# Reading the interface between a minibinder and a bacterial lysozyme

The target was a bacterial lysozyme, an enzyme of the kind that cleaves cell-wall peptidoglycan. Its binding site was a mostly helical surface, and the binder was a 63-residue miniprotein. All the complexes described here were modelled, and the binding outcomes were predicted from them rather than measured.

Target sequence: MTRAINQAGLDLTKDSEGLRLKTYLCPAGRLTIGYGHTGPNVTDGMVIDEAKAEALLAADLAHAGEGVIKAVKASLNDNQYAALCDFVFNLGAGALAGSTLLKKLNAGAADEFLKWDKATVDGVKKALPGLTKRRAAERTLFLTSEA

Starting binder: DEEERRERDERQAARLFRLLRFLRRSGSSDETLAAFAAAFIEAVSERAAELVLEGLPEFFAER

Folding the sequences together gives this model.
Amino acid sequence: MTRAINQAGLDLTKDSEGLRLKTYLCPAGRLTIGYGHTGPNVTDGMVIDEAKAEALLAADLAHAGEGVIKAVKASLNDNQYAALCDFVFNLGAGALAGSTLLKKLNAGAADEFLKWDKATVDGVKKALPGLTKRRAAERTLFLTSEA
Amino acid sequence: DEEERRERDERQAARLFRLLRFLRRSGSSDETLAAFAAAFIEAVSERAAELVLEGLPEFFAER
């Protein structure tokens, strides 16, 4: 599943990357163009216009977003999604995967299961050990990242 | 070379603060902002992480 990045997110990354309409070498020695775009389609001496630079960035952010969607189990508003896309575009999906941020996001979403462990017994709403155990097992399954 | 690495580290730190200000303008809590900063610090060079840590107190005090 893909998710479109909002304009505010696109602008965030544009402000951070800057715009170059001709191929240049980044500090790591890679041929780069547009808003930080690298890859086999970038050749020495290449020239693009701003519309093409924006299209390349949108595609790069959509690719970063695939990593965000795969890793993050929590609901994300459009600005949170954009921020994570910027993060992954800049630092890589591996940096997100290993982060305390990801663990906190996913644990928060999973913890919603734990809230639903009560039932009414003799007119009193209280936690039941069987429900508590089932909710914990569901939380564990939710956190399992199997393809 | 070392000058290019120093400039790259400074740009990375500035990029984090741009991201944090974006999230703050968007209504994110201080807890969320701190979590993004922590993830960033874990992922970047030691020098870039130091620059971020030096700037965080002022960032949160801007309120």
């Amino acid at each position: 599943m893909t998710r479109a990045i909002n304009q505010a997110g696109l602008d965030l990354t544009k402000d951070s990357e800057g715009l170059r309409l001709k191929t240049y070498l980044c500090p790591a020695g890679r041929l780069t163009i547009g808003y930080g775009h690298t890859g086999p389609n970038v050749t020495d001496g290449m020239v693009i216009d701003e519309a093409k630079a924006e299209a390349l960035l949108a595609a790069d952010l959509a690719h970063a977003g695939e990593g965000v969607i795969k890793a993050v189990k929590a609901s994300l508003n459009d600005n949170q999604y954009a921020a994570l896309c910027d993060f992954v575009f800049n630092l890589g999906a591996g940096a997100l995967a290993g982060s305390t941020l990801l663990k906190k996001l996913n644990a928060g979403a999973a913890d919603e299961f734990l809230k639903w462990d009560k039932a009414t017994v003799d007119g009193v709403k209280k936690a039941l050990p069987g429900l508590t155990k089932r909710r914990a097992a569901e939380r564990t399954l939710f956190l399992t990242s199997e393809a | 070379d070392e000058e290019e690495r120093r400039e790259r580290d400074e740009r990375q730190a500035a990029r984090l603060f741009r991201l944090l200000r974006f999230l703050r303008r968007s209504g994110s809590s201080d807890e969320t902002l701190a979590a993004f900063a922590a993830a960033f610090i874990e992922a970047v060079s030691e020098r870039a992480a130091e620059l971020v840590l030096e700037g965080l107190p002022e960032f949160f005090a801007e309120r």

At the start, binder helix 1 placed R15 against target E17 and D86, and F22 among target A8, L12, N79, A82 and A83. Binder helix 2 covered target L84, F87, L91 and L101. Each candidate was made from the best design so far, called the parent, and compared with it. Residues belong to the binder unless marked as the target's.

## Helix 1 and the connecting loop

Relative to the parent, F22H seemed in the prediction to strongly disfavor complex formation. The phenylalanine had rested on target A8, L12, N79, A82 and A83, whereas the histidine variant could not be placed reliably. A polar imidazole was probably a poor substitute on this mostly nonpolar patch, and F22 stayed.

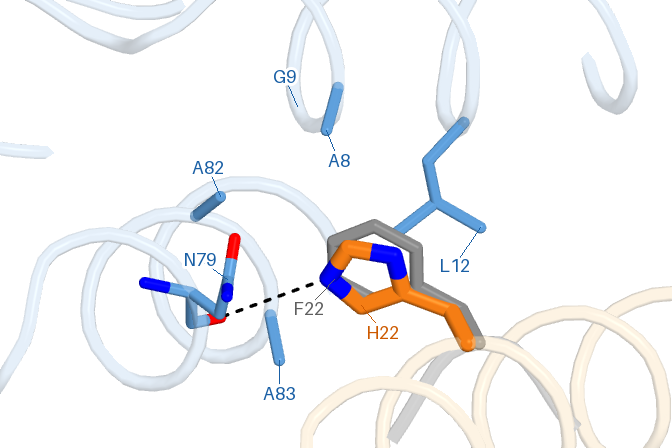
F22H beside target A8, L12, N79, A82 and A83, with the old side chain gray, the new one orange and target residues blue. Only one of the repeated predictions is pictured each time, with dashes for its possible hydrogen bonds; the description keeps to bonds found in a majority of the models.

Where S28A was made, predicted affinity climbed, and this candidate became the parent. Neither serine nor alanine at this loop position kept a lasting contact with the target, so the contacts did not explain the gain. An effect on the loop's own conformation was one possibility.

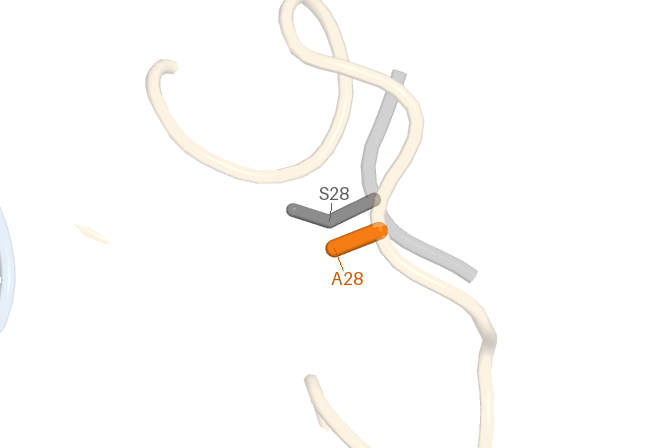
S28A in the binder, with no target residue near enough to be drawn.

## Helix 2 and the interface margins

The computed outcome of A35L was a large gain in binding, and it was carried forward. Alanine on helix 2 had reached only target L101, while leucine also met target T100 and K104. The binder shifted, bringing L56 onto target L128 and taking A39 off target L101. The longer nonpolar side chain presumably filled space that a methyl group had left open.

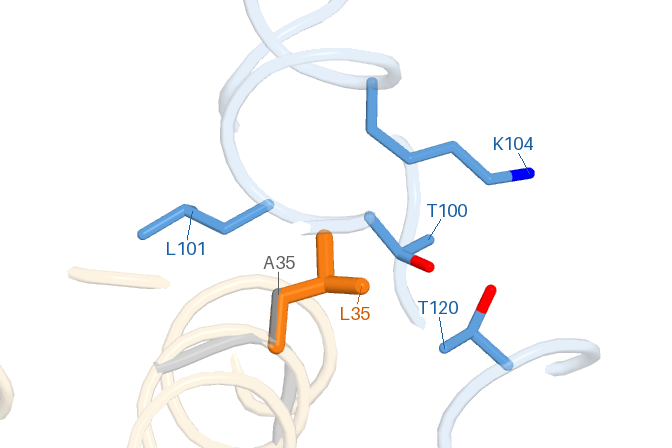
A35L with target T100, L101, K104 and T120, the old binder superposed on the new pose.

Together, Q12S, R18V and E31W were predicted to make complex formation much less favorable. In the parent, Q12 had hydrogen-bonded to target N90, R18 had bonded to target S16 while lying against target L12 and D15, and E31 had leaned on target W116 and T120. The candidate had no dependable binding mode and was dropped. Shortening the polar side chains or adding a bulky indole could have been responsible, but their effects were not separable.

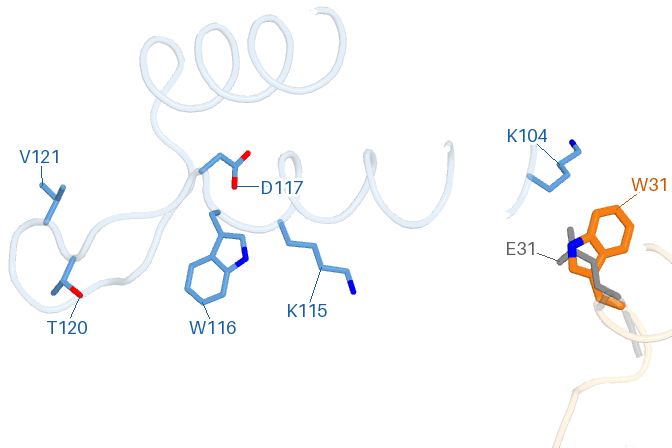
E31W near target K104, W116, D117 and T120.

With R8F, S26G and T32F, modelled affinity rose, and all three entered the parent. F8 settled against target P27, which arginine had only grazed. G26 exchanged serine's packing and hydrogen bond with target N79 for a backbone hydrogen bond to target N77. T32 had merely brushed target W116, but F32 lay on target Q80, L101 and L105.

The binder moved again. R15 gained a hydrogen bond to target N90, L19 reached target L12, F22 traded target A83 for G9, and R18 left target L12 and D15. Added aromatic packing was a plausible source of the gain, although no single mutation could be credited.

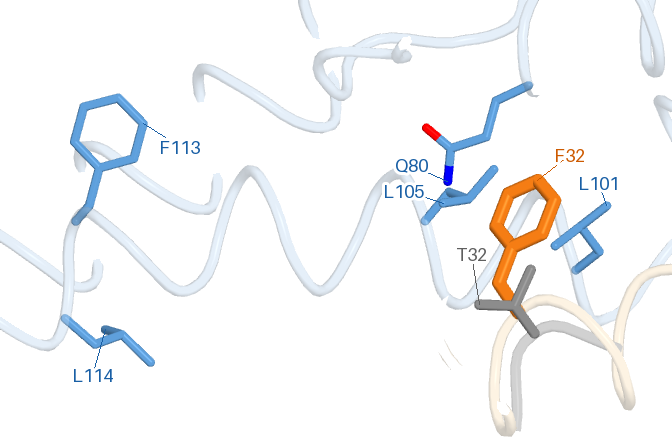
T32F with target Q80, L101, L105, F113 and L114.

## Around the nonpolar patch and the acidic pair

The predicted result of F22L was no real change in binding, so the parent kept F22. Leucine gave up target A8, G9 and A82 but still lay against target L12 and N79, with the backbone hydrogen bond to the latter intact. R18 also regained target L12. Apparently an aromatic ring was not essential here.

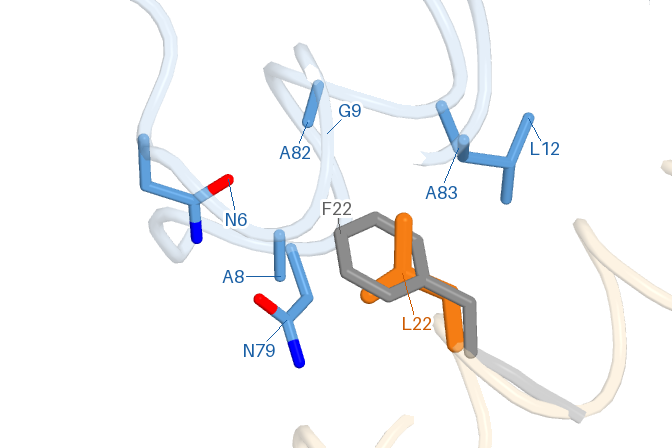
F22L among target A8, G9, L12, N79 and A82.

Compared with the parent, F22A appeared to disfavor the modelled complex and was not kept. Alanine scarcely reached target L12 and N79, and the rest of the ring's contacts disappeared. As the binder shifted, R18 picked up target L12 but lost its hydrogen bond to target S16. Taken with leucine and histidine, this suggested that position 22 needed nonpolar bulk, and that a polar ring cost more than a small side chain.

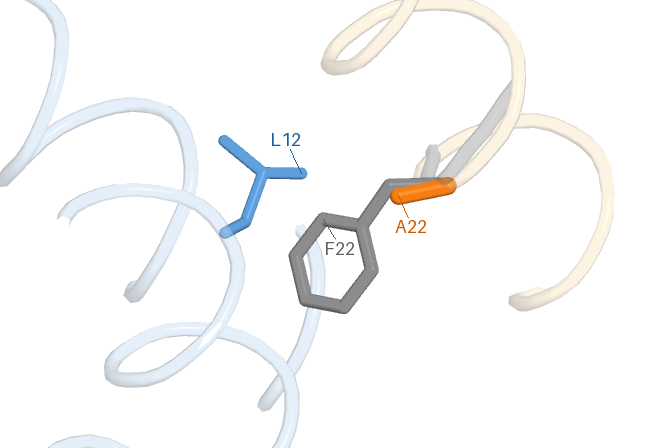
F22A beside target L12, with the old binder overlaid on the new pose.

Where R15E was introduced, computed affinity fell, and R15 was retained. Arginine had formed salt bridges with target E17 and D86. Glutamate still touched target S16 and hydrogen-bonded to target N90, but it put a negative charge beside both carboxylates, and Q12 lost its own bond to target N90. Replacing attraction with repulsion was the likely cause.

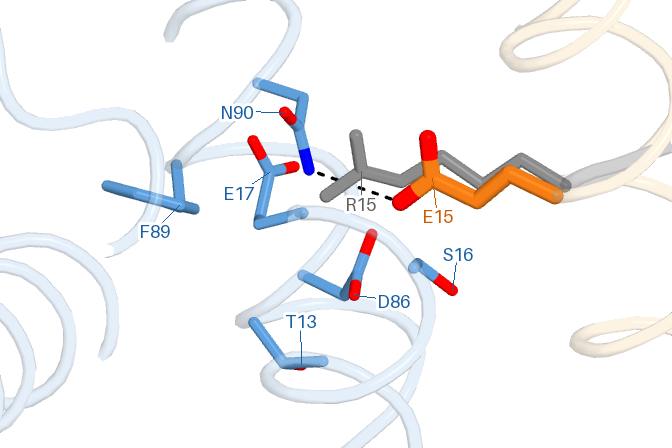
R15E facing target S16, E17, D86 and N90.

The outcome of F8W, F22Y and E31P was a predicted loss of binding, leaving the parent unchanged. W8 stayed on target P27, and Y22 preserved the phenylalanine's packing while hydrogen-bonding to target N6 and N79. P31 lost glutamate's glancing contact with target K104. Elsewhere, R18 gained target L12 and G26 lost its bond to target N77. Proline may have disturbed the start of helix 2, or the tyrosine hydroxyl may have been costly to desolvate, but neither was tested alone.

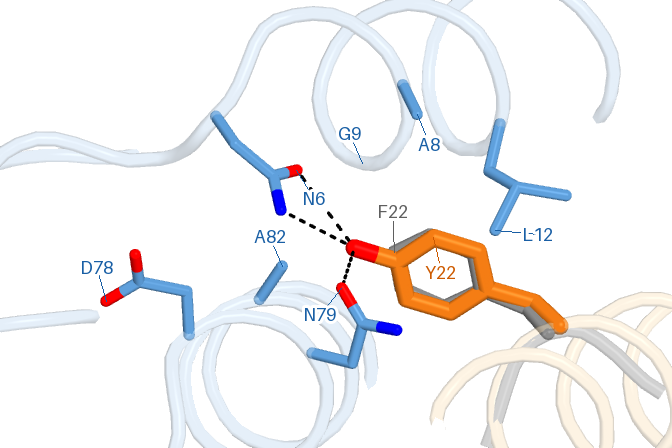
F22Y with target N6, A8, G9, L12, N79 and A82.

In the model, R15N, L35S and A43S strongly disfavored complex formation, and none was kept. N15 touched target S16 and hydrogen-bonded to its backbone, but the salt bridges were gone. S35 retained target L101 without reaching target T100 or K104, while S43 stayed on target L91 as alanine had. Also lost were the bonds from Q12 to target N90 and G26 to target N77, and the packing of F40 on target F87. The earlier single mutations made positions 15 and 35 the likelier contributors.

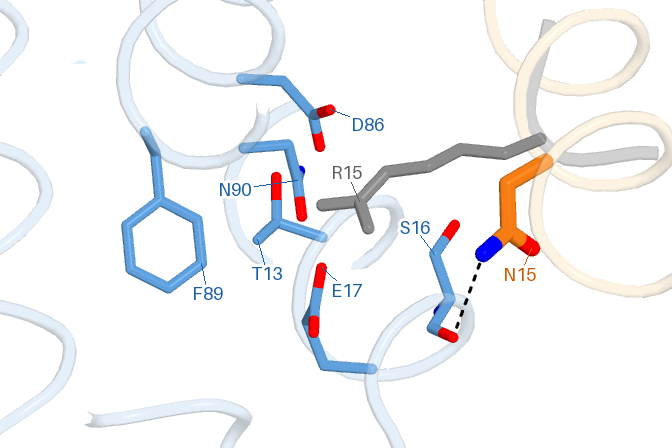
R15N near target S16, E17, D86 and N90.

## From the middle of helix 1 toward helix 2

With R25Q, predicted affinity was essentially preserved, and the parent stood. Both side chains only skimmed target N79, consistent with a peripheral position whose charge mattered little.

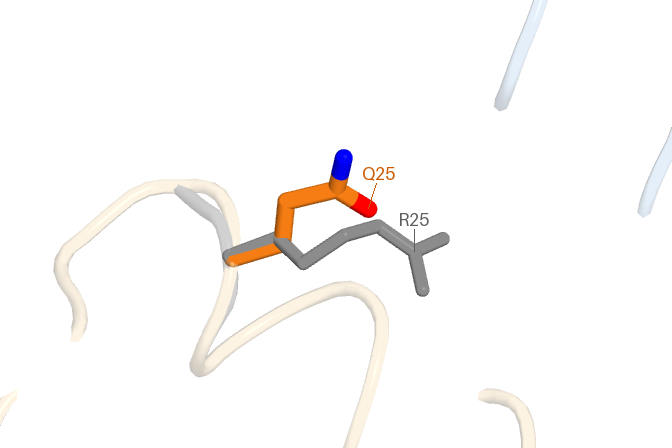
R25Q with the old binder superposed on the new pose and no target residue close enough to show.

R15Y, L35R and F36Y brought a large computed loss of binding and were discarded. No convincing complex emerged, so only the parent's contacts offered clues. Tyrosine could not replace the salt bridges of R15, and arginine introduced positive charge where L35 had met target K104. Y36 added a hydroxyl where phenylalanine had lain on target A83, L84, F87 and L101. Any of these might have hurt.

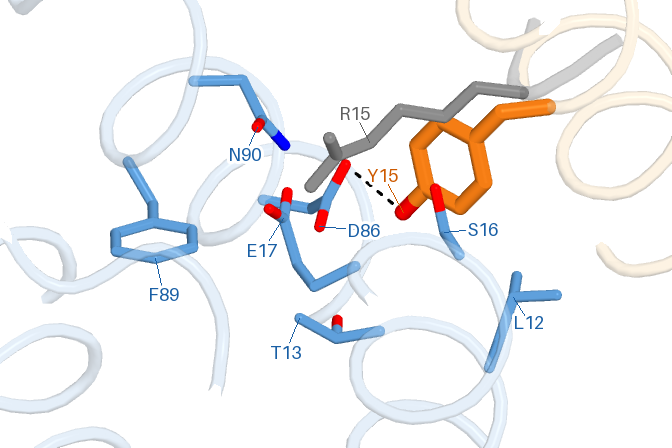
R15Y beside target S16, E17, D86 and N90.

Relative to the parent, G26E was predicted to disfavor association, so glycine remained. Glutamate packed against and hydrogen-bonded to target N79, replacing the backbone bond to target N77. R18 gained target L12 as L19 lost it, and F22 lost both target G9 and its backbone bond to target N79. A long side chain at the end of helix 1 may have prevented its neighbors from seating as closely.

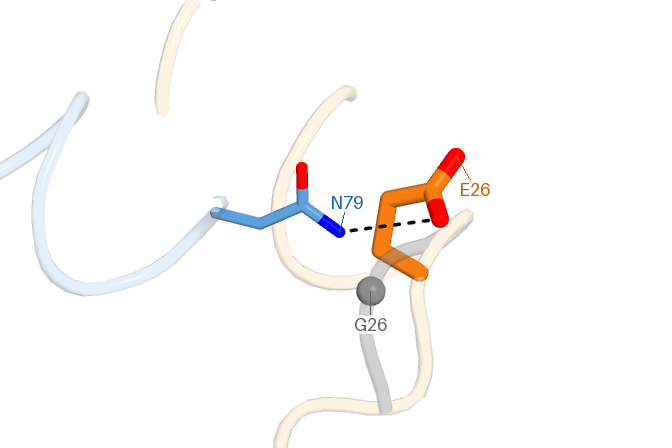
G26E next to target N79.

## The hydrophobic face of the two helices

Where V44F was made, modelled affinity dropped sharply, and valine was kept. In the loop just beyond helix 2, V44 had sat against target L91, which the larger phenylalanine hardly touched. The ring may not have fitted there, though this small contact change did not by itself explain so large a loss.

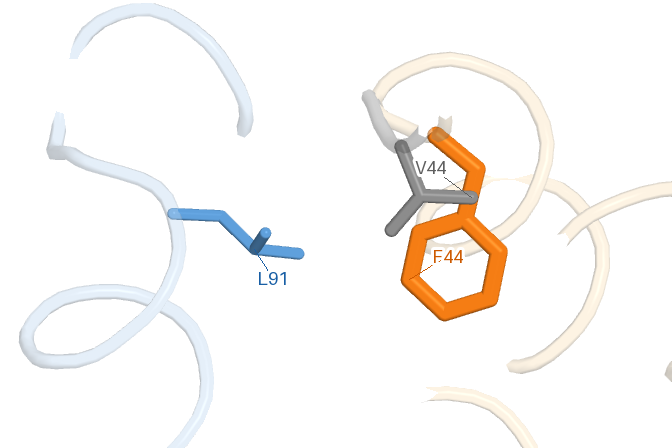
V44F next to target L91.

The predicted outcome of R15L, A39V and F40Y was a large loss of binding, and the parent was retained. The candidate found no reliable placement. Leucine removed the charge that had paired with target E17 and D86, and valine added branching where A39 had met target F87. Tyrosine added polarity where F40 had covered target F87 and L91. The share owed to each remained unknown.

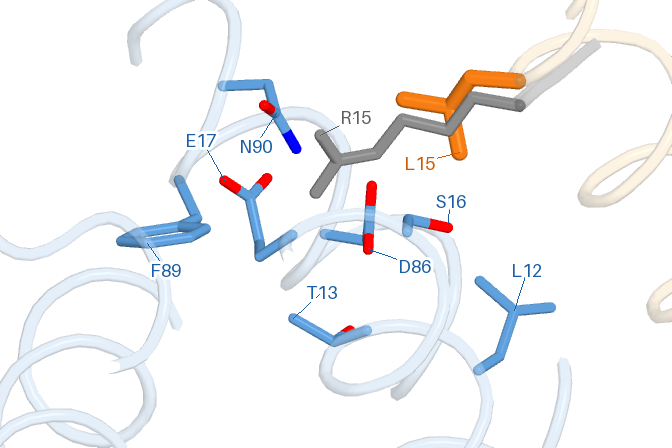
R15L among target S16, E17, D86 and N90.

F8N, F32Y and A39F seemed to weigh heavily against complex formation in the prediction, and they were not adopted. The position of this binder was also uncertain. Asparagine removed the ring that had rested on target P27, and tyrosine brought a hydroxyl to the contact with target Q80, L101 and L105. Phenylalanine could have crowded target F87 where alanine had fitted, but that mutation was never isolated.

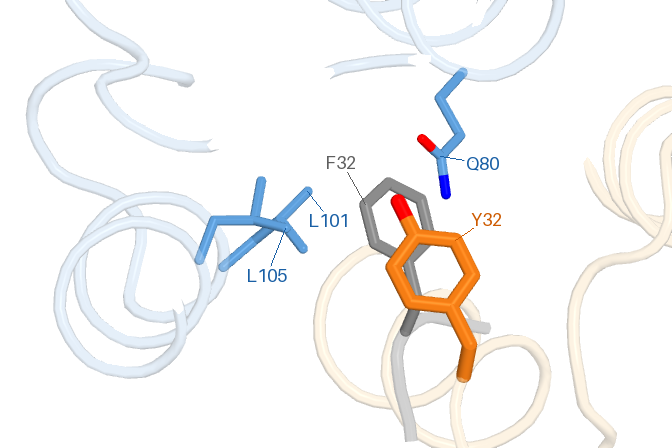
F32Y with target Q80, L101 and L105.

With L19D, L23Y and E31D, expected affinity fell steeply, and the parent stayed. L19 had lain against target L12, A83 and D86, and L23 against target Q80 and A83, while E31 had only grazed target K104. The new complex was too uncertain to interpret. An aspartate in a partly nonpolar site beside target D86 was a plausible liability, as was the bulk of Y23.

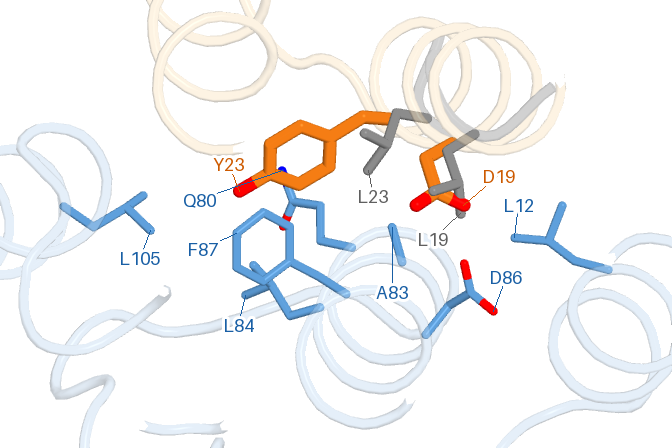
L19D and L23Y near target L12, Q80, A83 and D86.

## The whole interface

The best design carried R8F, S26G, S28A, T32F and A35L. It was predicted to bind far better than the starting binder, and its interface was modelled with confidence.

Final binder: DEEERREFDERQAARLFRLLRFLRRGGASDEFLALFAAAFIEAVSERAAELVLEGLPEFFAER

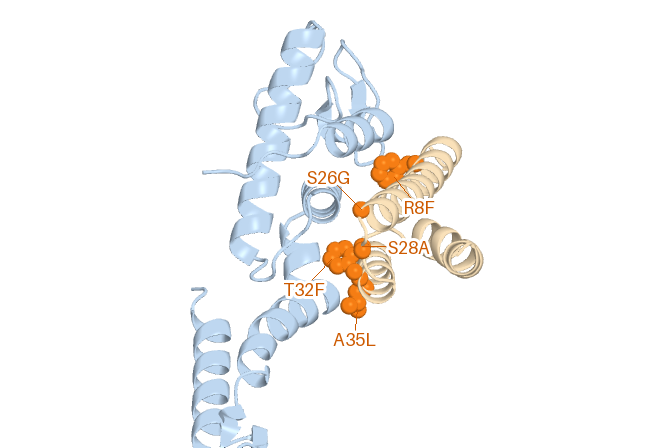
The final complex, with the target pale blue, the binder pale orange and the side chains that differ from the start as orange spheres.

On helix 1, the predictions favored arginine at position 15 to pair with target E17 and D86, flanked by hydrogen bonds from Q12 and R18. They also favored a sizeable nonpolar residue at 22, either phenylalanine or leucine, alongside L19 and L23. On helix 2, the clearest preference was for leucine at 35, against target T100, L101 and K104. F32, F36 and F40 continued that hydrophobic face, with compact A39, A43 and V44 against target F87 and L91. Alanine was preferred to serine at loop position 28 for reasons the contacts did not reveal. F8, G26 and F32 arrived as a group, and only the glycine had separate support, from its comparison with glutamate.

The predictions argued against negative charge at 15, histidine or alanine at 22, glutamate at 26 and phenylalanine at 44. Less certainly, because those mutations came in combinations, they also favored keeping charges and hydroxyl groups off the hydrophobic face and keeping position 39 small.